# Nanobody substitutions against cytolethal distending toxin subunit Cc-CdtC

The surface of Cc-CdtC that this nanobody covers is made mostly of loops, with contributions from helices and strands. It mixes aliphatic side chains with polar groups and charges of both signs.

Target sequence: MKKFFILLFALLSFLKAEPSLDELADFTPMFAIRSLETGISLSPFRKTSKRLEDQNWFLKEIVANDELKARDMHAKDLPFGYVQFISPRGDDICLAVLSEKSFGTKSCKQDLQDGTMQTIFSIIPMTNGSIQIRSLTNGGNQCMSTFPDSSIAIENRFGLGEYLLDRSIVTVLSKLFFFSPAIIEASAIY

Starting nanobody: QLQLVESGGGLVQPGGSLRLSCEASGFTVSSNNMGWYRQAPGKQRELVAFITWRGGTFYADSVKGRFTISRDNAKNTVYLQMNSLRPEDTAIYYCAASVTDGYRAKMYWGKGTPVTVSS

In silico complex, binder last:
């Protein structure tokens, strides 16, 4: 049995065939998602958790089927597949889009079953090595974004912006992200 | 209290039409993803159609071209127009919404409305 993970394979451990969903570490090491614009980690837990570790994620690849692709207006043009971001707080706790300006959590399994696509993302590599994190919540035409604001108000930091179809446009920093090592034992500015 | 009330189900001949209604209370239909699901006896519940808070619509392949989901924000109601009905459309139809509670999205379900398509 062979698996190839283009973005994360350098960090893969050996895969084990397990009948349960309790083996989160079989997919990726834990990591943070950071804005290229601000360096701030993407997390719905920044104000609600005293544990810095709760700002990190595991990545789970979703097998794309015809139903999932039909929900994505860009499926024919973008060969990058689909993922969920799983919280270290539990193996069924996924990063979820709640609104245009709000992220939270939803059951990973429930979201896949109910088809609302609040936890399903596509990671789009940009020509400068950053990524867009495209959300399927509204047909795949939106991506994670920081908002331009008159302050550094954290509660307005992350939401959805319009997806940039041209992967060479790397000057709209509010829509660009990168993966970094997990946040552990470090204070975030914040 | 959040509530979803379906209506409009019944017995219909093959080739006929029905319109299902789902009236929501305790939240607004325009701000939440909502859908219609169905469950036939002995089968798992399956998605039929849903509408996003931006108004995008999606359909199961088995109903594309025959069913239309829509909403009326003033009445806080979501509809499923079902045309060209077939015996395999026989099921209990459920309305559901993904509604935010604090920082967590959760599915809320109606009690269902039965639809029977037979001669």
């Amino acid at each position: 049995m062979k698996k190839f993970f283009i973005l994360l394979f350098a960090l893969l451990s050996f895969l084990k065939a397990e009948p349960s969903l309790d083996e989160l570490a079989d997919f990726t090491p834990m990591f943070a998602i950071r804005s290229l614009e601000t360096g701030i980690s993407l997390s719905p837990f920044r104000k609600t958790s005293k544990r810095l570790e709760d700002q990190n994620w595991f990545l789970k690849e979703i097998v794309a089927n015809d139903e999932l692709k039909a929900r994505d207006m860009h499926a024919k043009d973008l060969p990058f597949g689909y993922v969920q971001f799983i919280s270290p707080r539990g193996d069924d706790i996924c990063l979820a889009v709640l609104s245009e300006k709000s992220f939270g959590t939803k059951s990973c399994k429930q979201d896949l079953q109910d088809g609302t696509m609040q936890t399903i993302f596509s990671i789009i590599p940009m020509t400068n090595g950053s990524i867009q994190i495209r959300s399927l919540t509204n047909g795949g035409n939106q991506c994670m974004s920081t908002f331009p604001d008159s302050s550094i108000a954290i509660e307005n930091r992350f939401g959805l912006g319009e997806y940039l179809l041209d992967r060479s446009i790397v000057t709209v920093l509010s829509k660009l992200f990168f993966f970094s090592p997990a946040i552990i034992e470090a204070s975030a500015i914040y | 209290q959040l509530q979803l009330v379906e209506s409009g189900g019944g017995l219909v001949q093959p080739g006929g039409s029905l319109r299902l209604s789902c009236e929501a209370s305790g939240f607004t239909v325009s701000s939440n993803n909502m859908g219609w699901y169905r469950q036939a006896p002995g089968k798992q519940r399956e998605l039929v159609a849903f509408i996003t808070w931006r108004g995008g619509t999606f359909y199961a392949d088995s109903v594309k071209g025959r069913f239309t989901i829509s909403r009326d924000n003033a009445k806080n109601t979501v509809y499923l127009q079902m045309n060209s009905l077939r015996p395999e459309d026989t099921a209990i139809y459920y309305c559901a919404a993904s509604v935010t509670d604090g920082y967590r999205a959760k599915m809320y379900w109606g009690k269902g409305t039965p639809v029977t398509v037979s001669s």

All structures and outcomes here are computed, and none comes from an assay. Numbering is sequential along each chain and follows no antibody scheme.

At the outset, the binder's CDR2 meets target R71 and the loops around L98 and N138. CDR3 lies along the target strand carrying T105 and K106, while framework residue Y37 hydrogen-bonds to the backbone of target D114. Each mutant is built from and compared with the reference, the best design so far.

## R104->E

With R104->E, predicted binding improves greatly over the starting design. In CDR3, the arginine only grazes target L98 and T105, and the glutamate only grazes T105, so direct contacts do not explain the gain. The reversed charge may suit the neighborhood of target K106. This mutant becomes the reference.

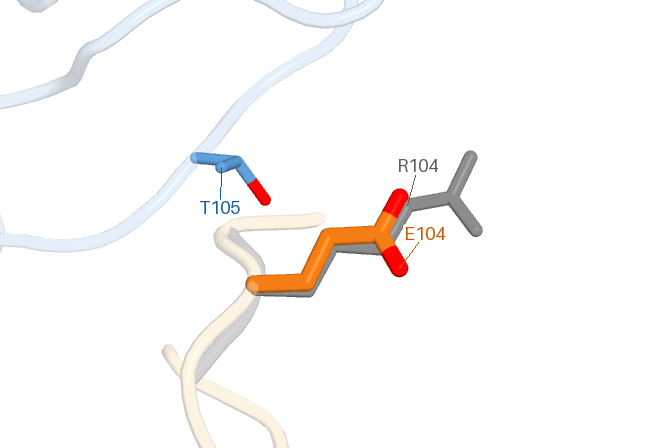
R104->E beside target T105, with the old side chain in gray, the new one in orange and the target in blue. Here and below, any dashes link polar atoms that lie close in one sampled model; a bond that most other predictions lack is treated as absent in the text.

## N33->I + T52->H

In the N33->I + T52->H mutant, recognition of the target is predicted to be better. In CDR1, isoleucine keeps the asparagine's contact with target T116 and also reaches Q118. In CDR2, histidine gives up the threonine's hydrogen bond to target N138 and rests against both T137 and N138. Neighbors adjust too, with binder W53 trading contact with target T137 for E100.

Fuller packing plausibly outweighs the lost hydrogen bond, though neither substitution can be credited alone. Both are carried forward.

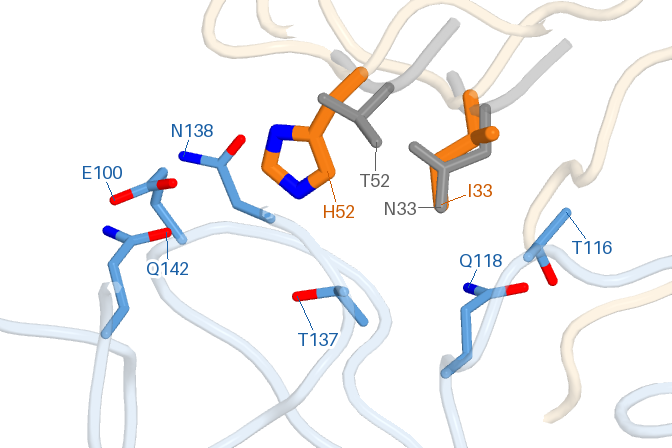
N33->I + T52->H, with target T116, Q118, T137 and N138.

## I33->N + W53->F + A105->T

As a result of I33->N + W53->F + A105->T, much of the predicted affinity is lost. No reliable pose emerges, so we can reason only from the reference. There, I33 touches target T116 and Q118, W53 covers the target loop from V97 to E100, and A105 in CDR3 pairs its backbone with target T105.

Phenylalanine cannot supply the indole NH that may bond to target E100, and a branched threonine might crowd the paired backbones. The reference stays.

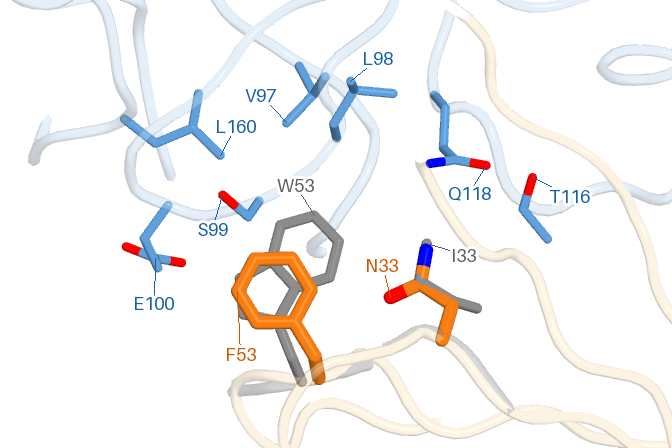
W53->F + I33->N laid onto the reference pose, near target V97 to E100, T116 and Q118.

## A105->S

The A105->S mutant is expected to bind less strongly than the reference. Serine keeps both the backbone hydrogen bond with target T105 and the contact with K106, so the contacts leave the decline unexplained. Perhaps its hydroxyl sheds water without finding a partner. Alanine is retained.

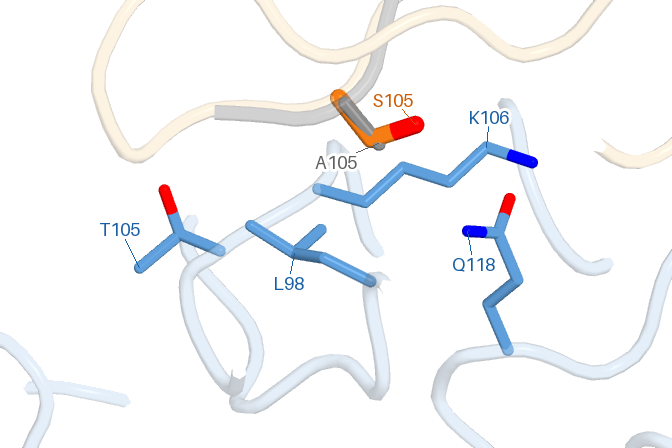
A105->S, with target L98, T105, K106 and Q118.

## S98->D

The calculations estimate that S98->D sharply diminishes binding. The CDR3 serine hydrogen-bonds to target Q118, whereas the aspartate mutant cannot be placed with confidence. A carboxylate is larger than a hydroxyl, costs more to bury and cannot donate a hydrogen bond, any of which could matter here. Serine stays.

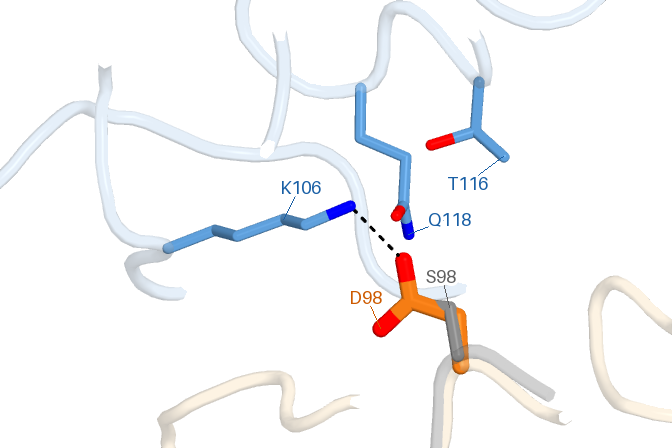
S98->D, with target K106, T116 and Q118.

## Y103->L + A105->E

With Y103->L + A105->E, modelled binding deteriorates severely, and the pose is uncertain. In the reference, both CDR3 residues form backbone hydrogen bonds with target T105, while Y103 leans on target T48 and A105 on K106.

Glutamate might look like a partner for that lysine, but opposite charges help only if the geometry allows. The new side chains may instead disturb the backbone pairing. Neither is kept.

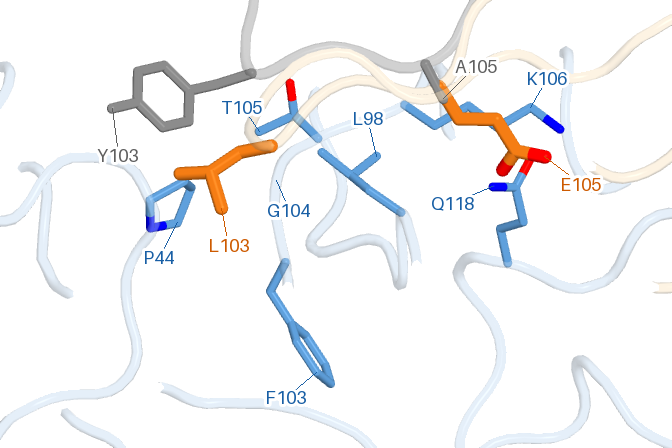
Y103->L + A105->E laid onto the reference pose, near target P44, G104, T105 and K106.

## Y103->Q + A105->W

In the Y103->Q + A105->W mutant, computed recognition is far poorer. Glutamine merely brushes target T48, L98 and G104. Tryptophan reaches target L98, K106 and Q110, but neither position keeps its backbone bond to T105. Binder T100 gains contact with target L98, while binder M107 loses Q110.

The likely lesson is that added side-chain contact does not make up for backbone pairing here. The reference is unchanged.

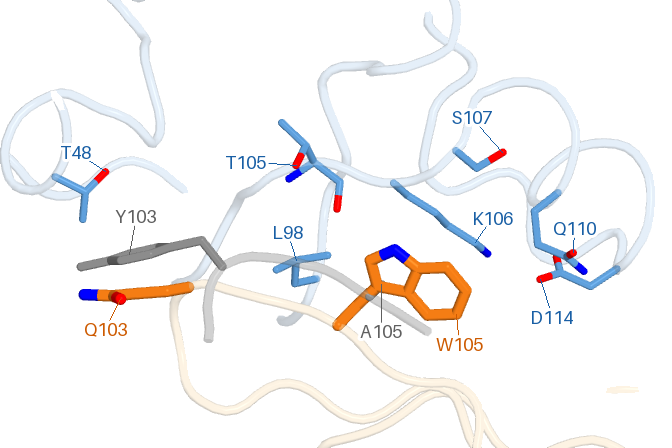
Y103->Q + A105->W, with target T48, L98, T105, K106 and Q110.

## T100->L

As a result of T100->L, predicted affinity falls steeply. This CDR3 threonine makes only glancing contact with target L98, and the leucine mutant yields no trustworthy complex. The contacts offer no explanation, though threonine may help shape the binder's loop. It remains in place.

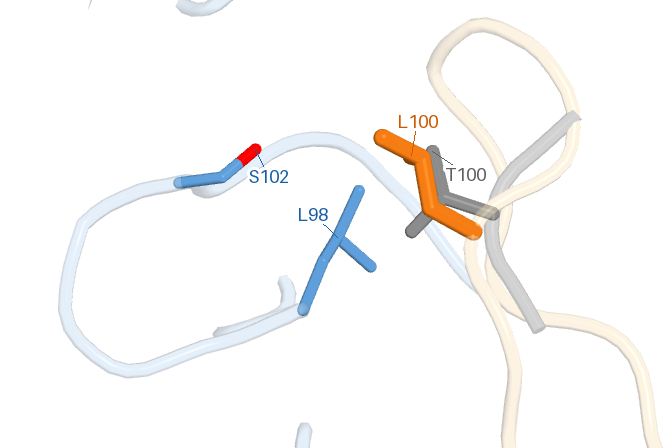
T100->L, with target L98 and S102.

## H52->T + W53->F + F58->N

The H52->T + W53->F + F58->N mutant is predicted to bind less strongly than the reference. All three substitutions lie in CDR2. Threonine recovers the hydrogen bond to target N138 but leaves T137. Phenylalanine still covers target V97 to E100 and adds T137, without tryptophan's hydrogen bond to E100. Asparagine stays against target R71, but offers no aromatic face.

The smaller side chains may fill the site less well, although their effects cannot be separated. None is adopted.

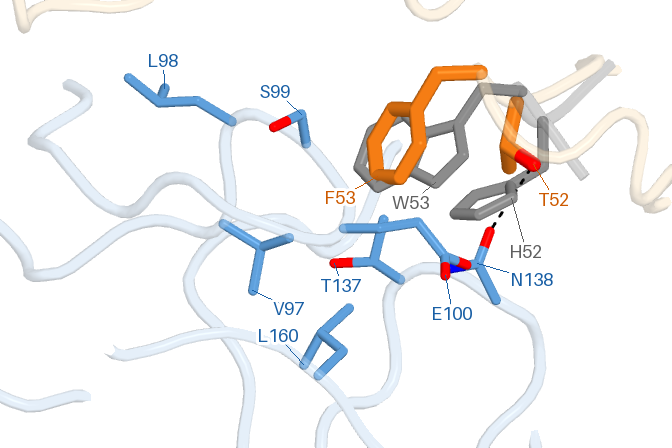
H52->T + W53->F, with target V97 to E100, T137 and N138.

## I33->L + F50->T + R54->K

The calculations estimate that I33->L + F50->T + R54->K boosts binding. Leucine holds on to target T116 and Q118 and extends to T137. In CDR2, threonine only skims target R71 and G115, where phenylalanine rested on R71. Lysine still touches target E100, but without the arginine's salt bridge.

Leucine's added reach is a tempting explanation, but no mutant isolates it. All three substitutions enter the reference.

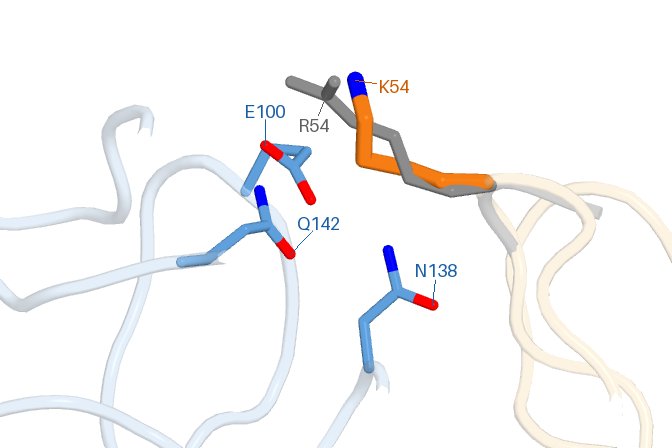
R54->K, with target E100, N138 and Q142.

## H52->T + F58->Y + S98->D

With H52->T + F58->Y + S98->D, predicted binding deteriorates greatly. The reference places H52 against target T137 and N138, F58 against R71, and S98 at Q118, but the mutant has no dependable pose to compare. Since S98->D alone was very damaging earlier, it could account for this result, and we learn little about its companions. The reference stands.

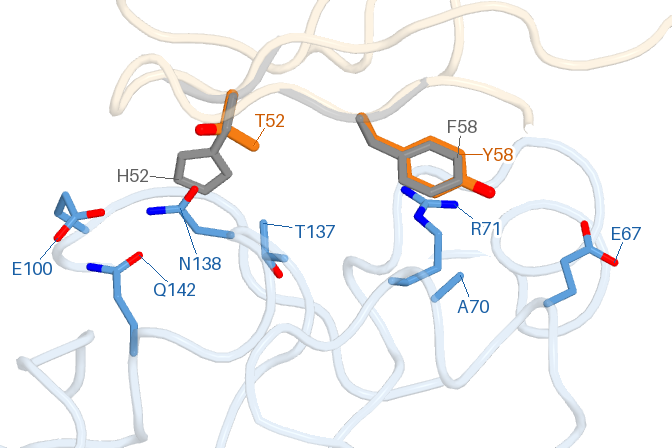
H52->T + F58->Y laid onto the reference pose, near target A70, R71, T137 and N138.

## S98->Y

In the S98->Y mutant, modelled recognition is much poorer. Tyrosine retains a hydroxyl but carries it on a long, rigid ring, and no convincing pose shows it replacing serine's bond to target Q118. With both neutral tyrosine and charged aspartate faring badly, limited room is a reasonable inference. Serine is kept.

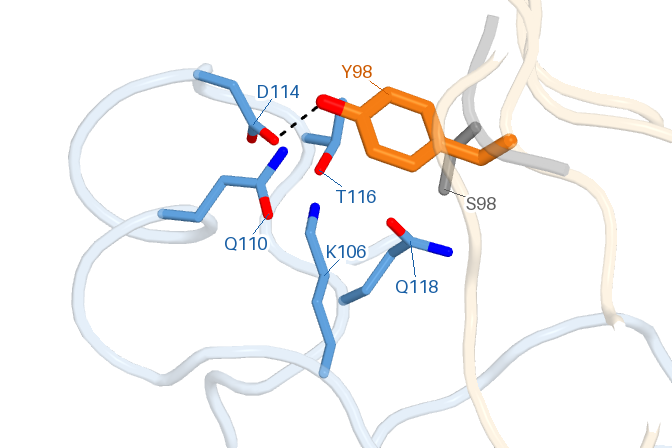
S98->Y, with target K106, Q110, D114, T116 and Q118.

## W53->H + M107->Y

As a result of W53->H + M107->Y, a large share of computed affinity is lost, and the binder's placement is unresolved. In the reference, W53 spans target V97 to E100 and T137, while M107 in CDR3 nestles among target K106, Q110, D114 and T116.

Histidine offers less surface than tryptophan, and tyrosine cannot bend as methionine does. Either could be responsible, and neither is retained.

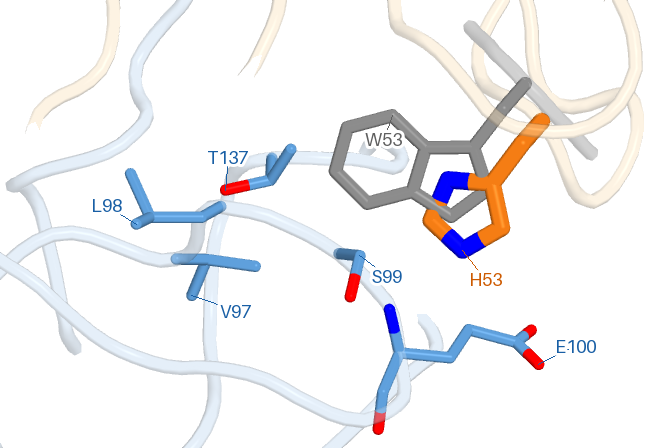
W53->H, with target V97, L98, S99, E100 and T137.

## H52->R + S98->E

The H52->R + S98->E mutant is expected to bind far less strongly than the reference. Long, charged side chains replace the histidine lying on target T137 and N138 and the serine bonded to Q118, and no credible pose results. This fits a tight space at binder position 98, though arginine may contribute. Both are set aside.

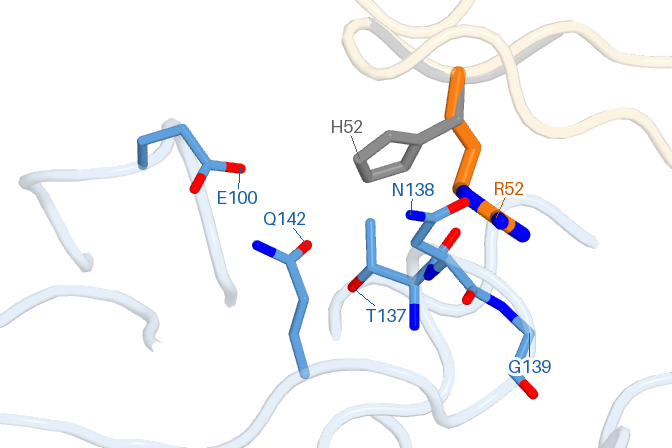
H52->R laid onto the reference pose, near target E100, T137, N138 and Q142.

## L33->Y + K54->R

The calculations estimate that L33->Y + K54->R diminishes binding. Tyrosine meets target T116, Q118 and T137, as leucine does, and arginine restores the salt bridge to E100. However, binder W53 loses packing against target E100, and binder M107 against K106. The bulkier pair may unsettle its neighbors by more than the salt bridge repays. The reference is kept.

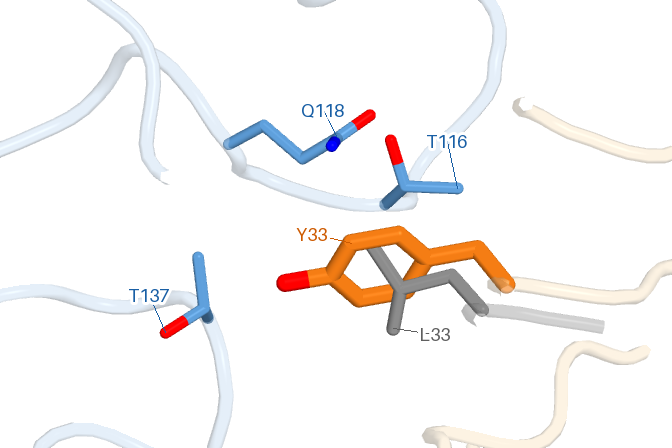
L33->Y, with target T116, Q118 and T137.

## What Cc-CdtC wants from a binder

The best design overall carries N33->L + F50->T + T52->H + R54->K + R104->E and is predicted to bind far better than the start, with a confidently modelled interface.

Final sequence: QLQLVESGGGLVQPGGSLRLSCEASGFTVSSNLMGWYRQAPGKQRELVATIHWKGGTFYADSVKGRFTISRDNAKNTVYLQMNSLRPEDTAIYYCAASVTDGYEAKMYWGKGTPVTVSS

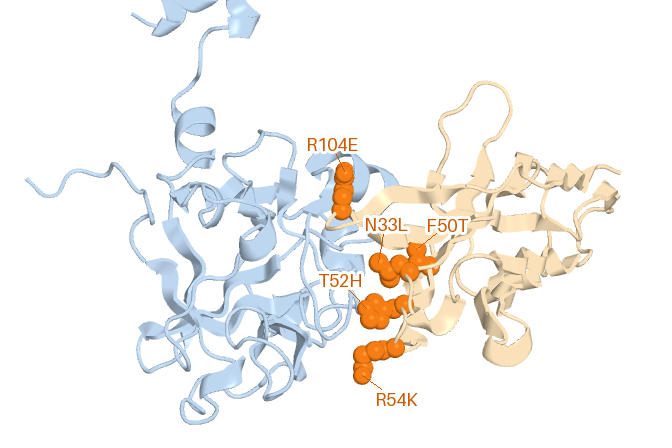
The final complex, with the target in pale blue, the binder in pale orange and side chains that differ from the start as orange spheres.

In CDR3, the predictions favor backbone pairing with target T105, provided by an aromatic Y103 and a small, nonpolar A105. They also favor the small hydroxyl of S98 at target Q118, threonine over leucine at 100, and glutamate over arginine at 104. The flexible M107 and framework Y37 meet target D114, though Y37 is never varied.

In CDR1 and CDR2, the favored combination has aliphatic L33 against target T116, Q118 and T137, the H52 ring against T137 and N138, and the large, hydrogen-bonding W53 across V97 to E100. Binder K54 sits beside target E100, and aromatic F58 against R71. These preferences are less certain because they come from grouped substitutions.

The predictions argue against bulk or negative charge at binder position 98, larger or more polar residues at 105, and combinations that shrink W53 or replace Y103. They also caution against choosing a mutant for a new salt bridge or extra packing without checking what its neighbors give up.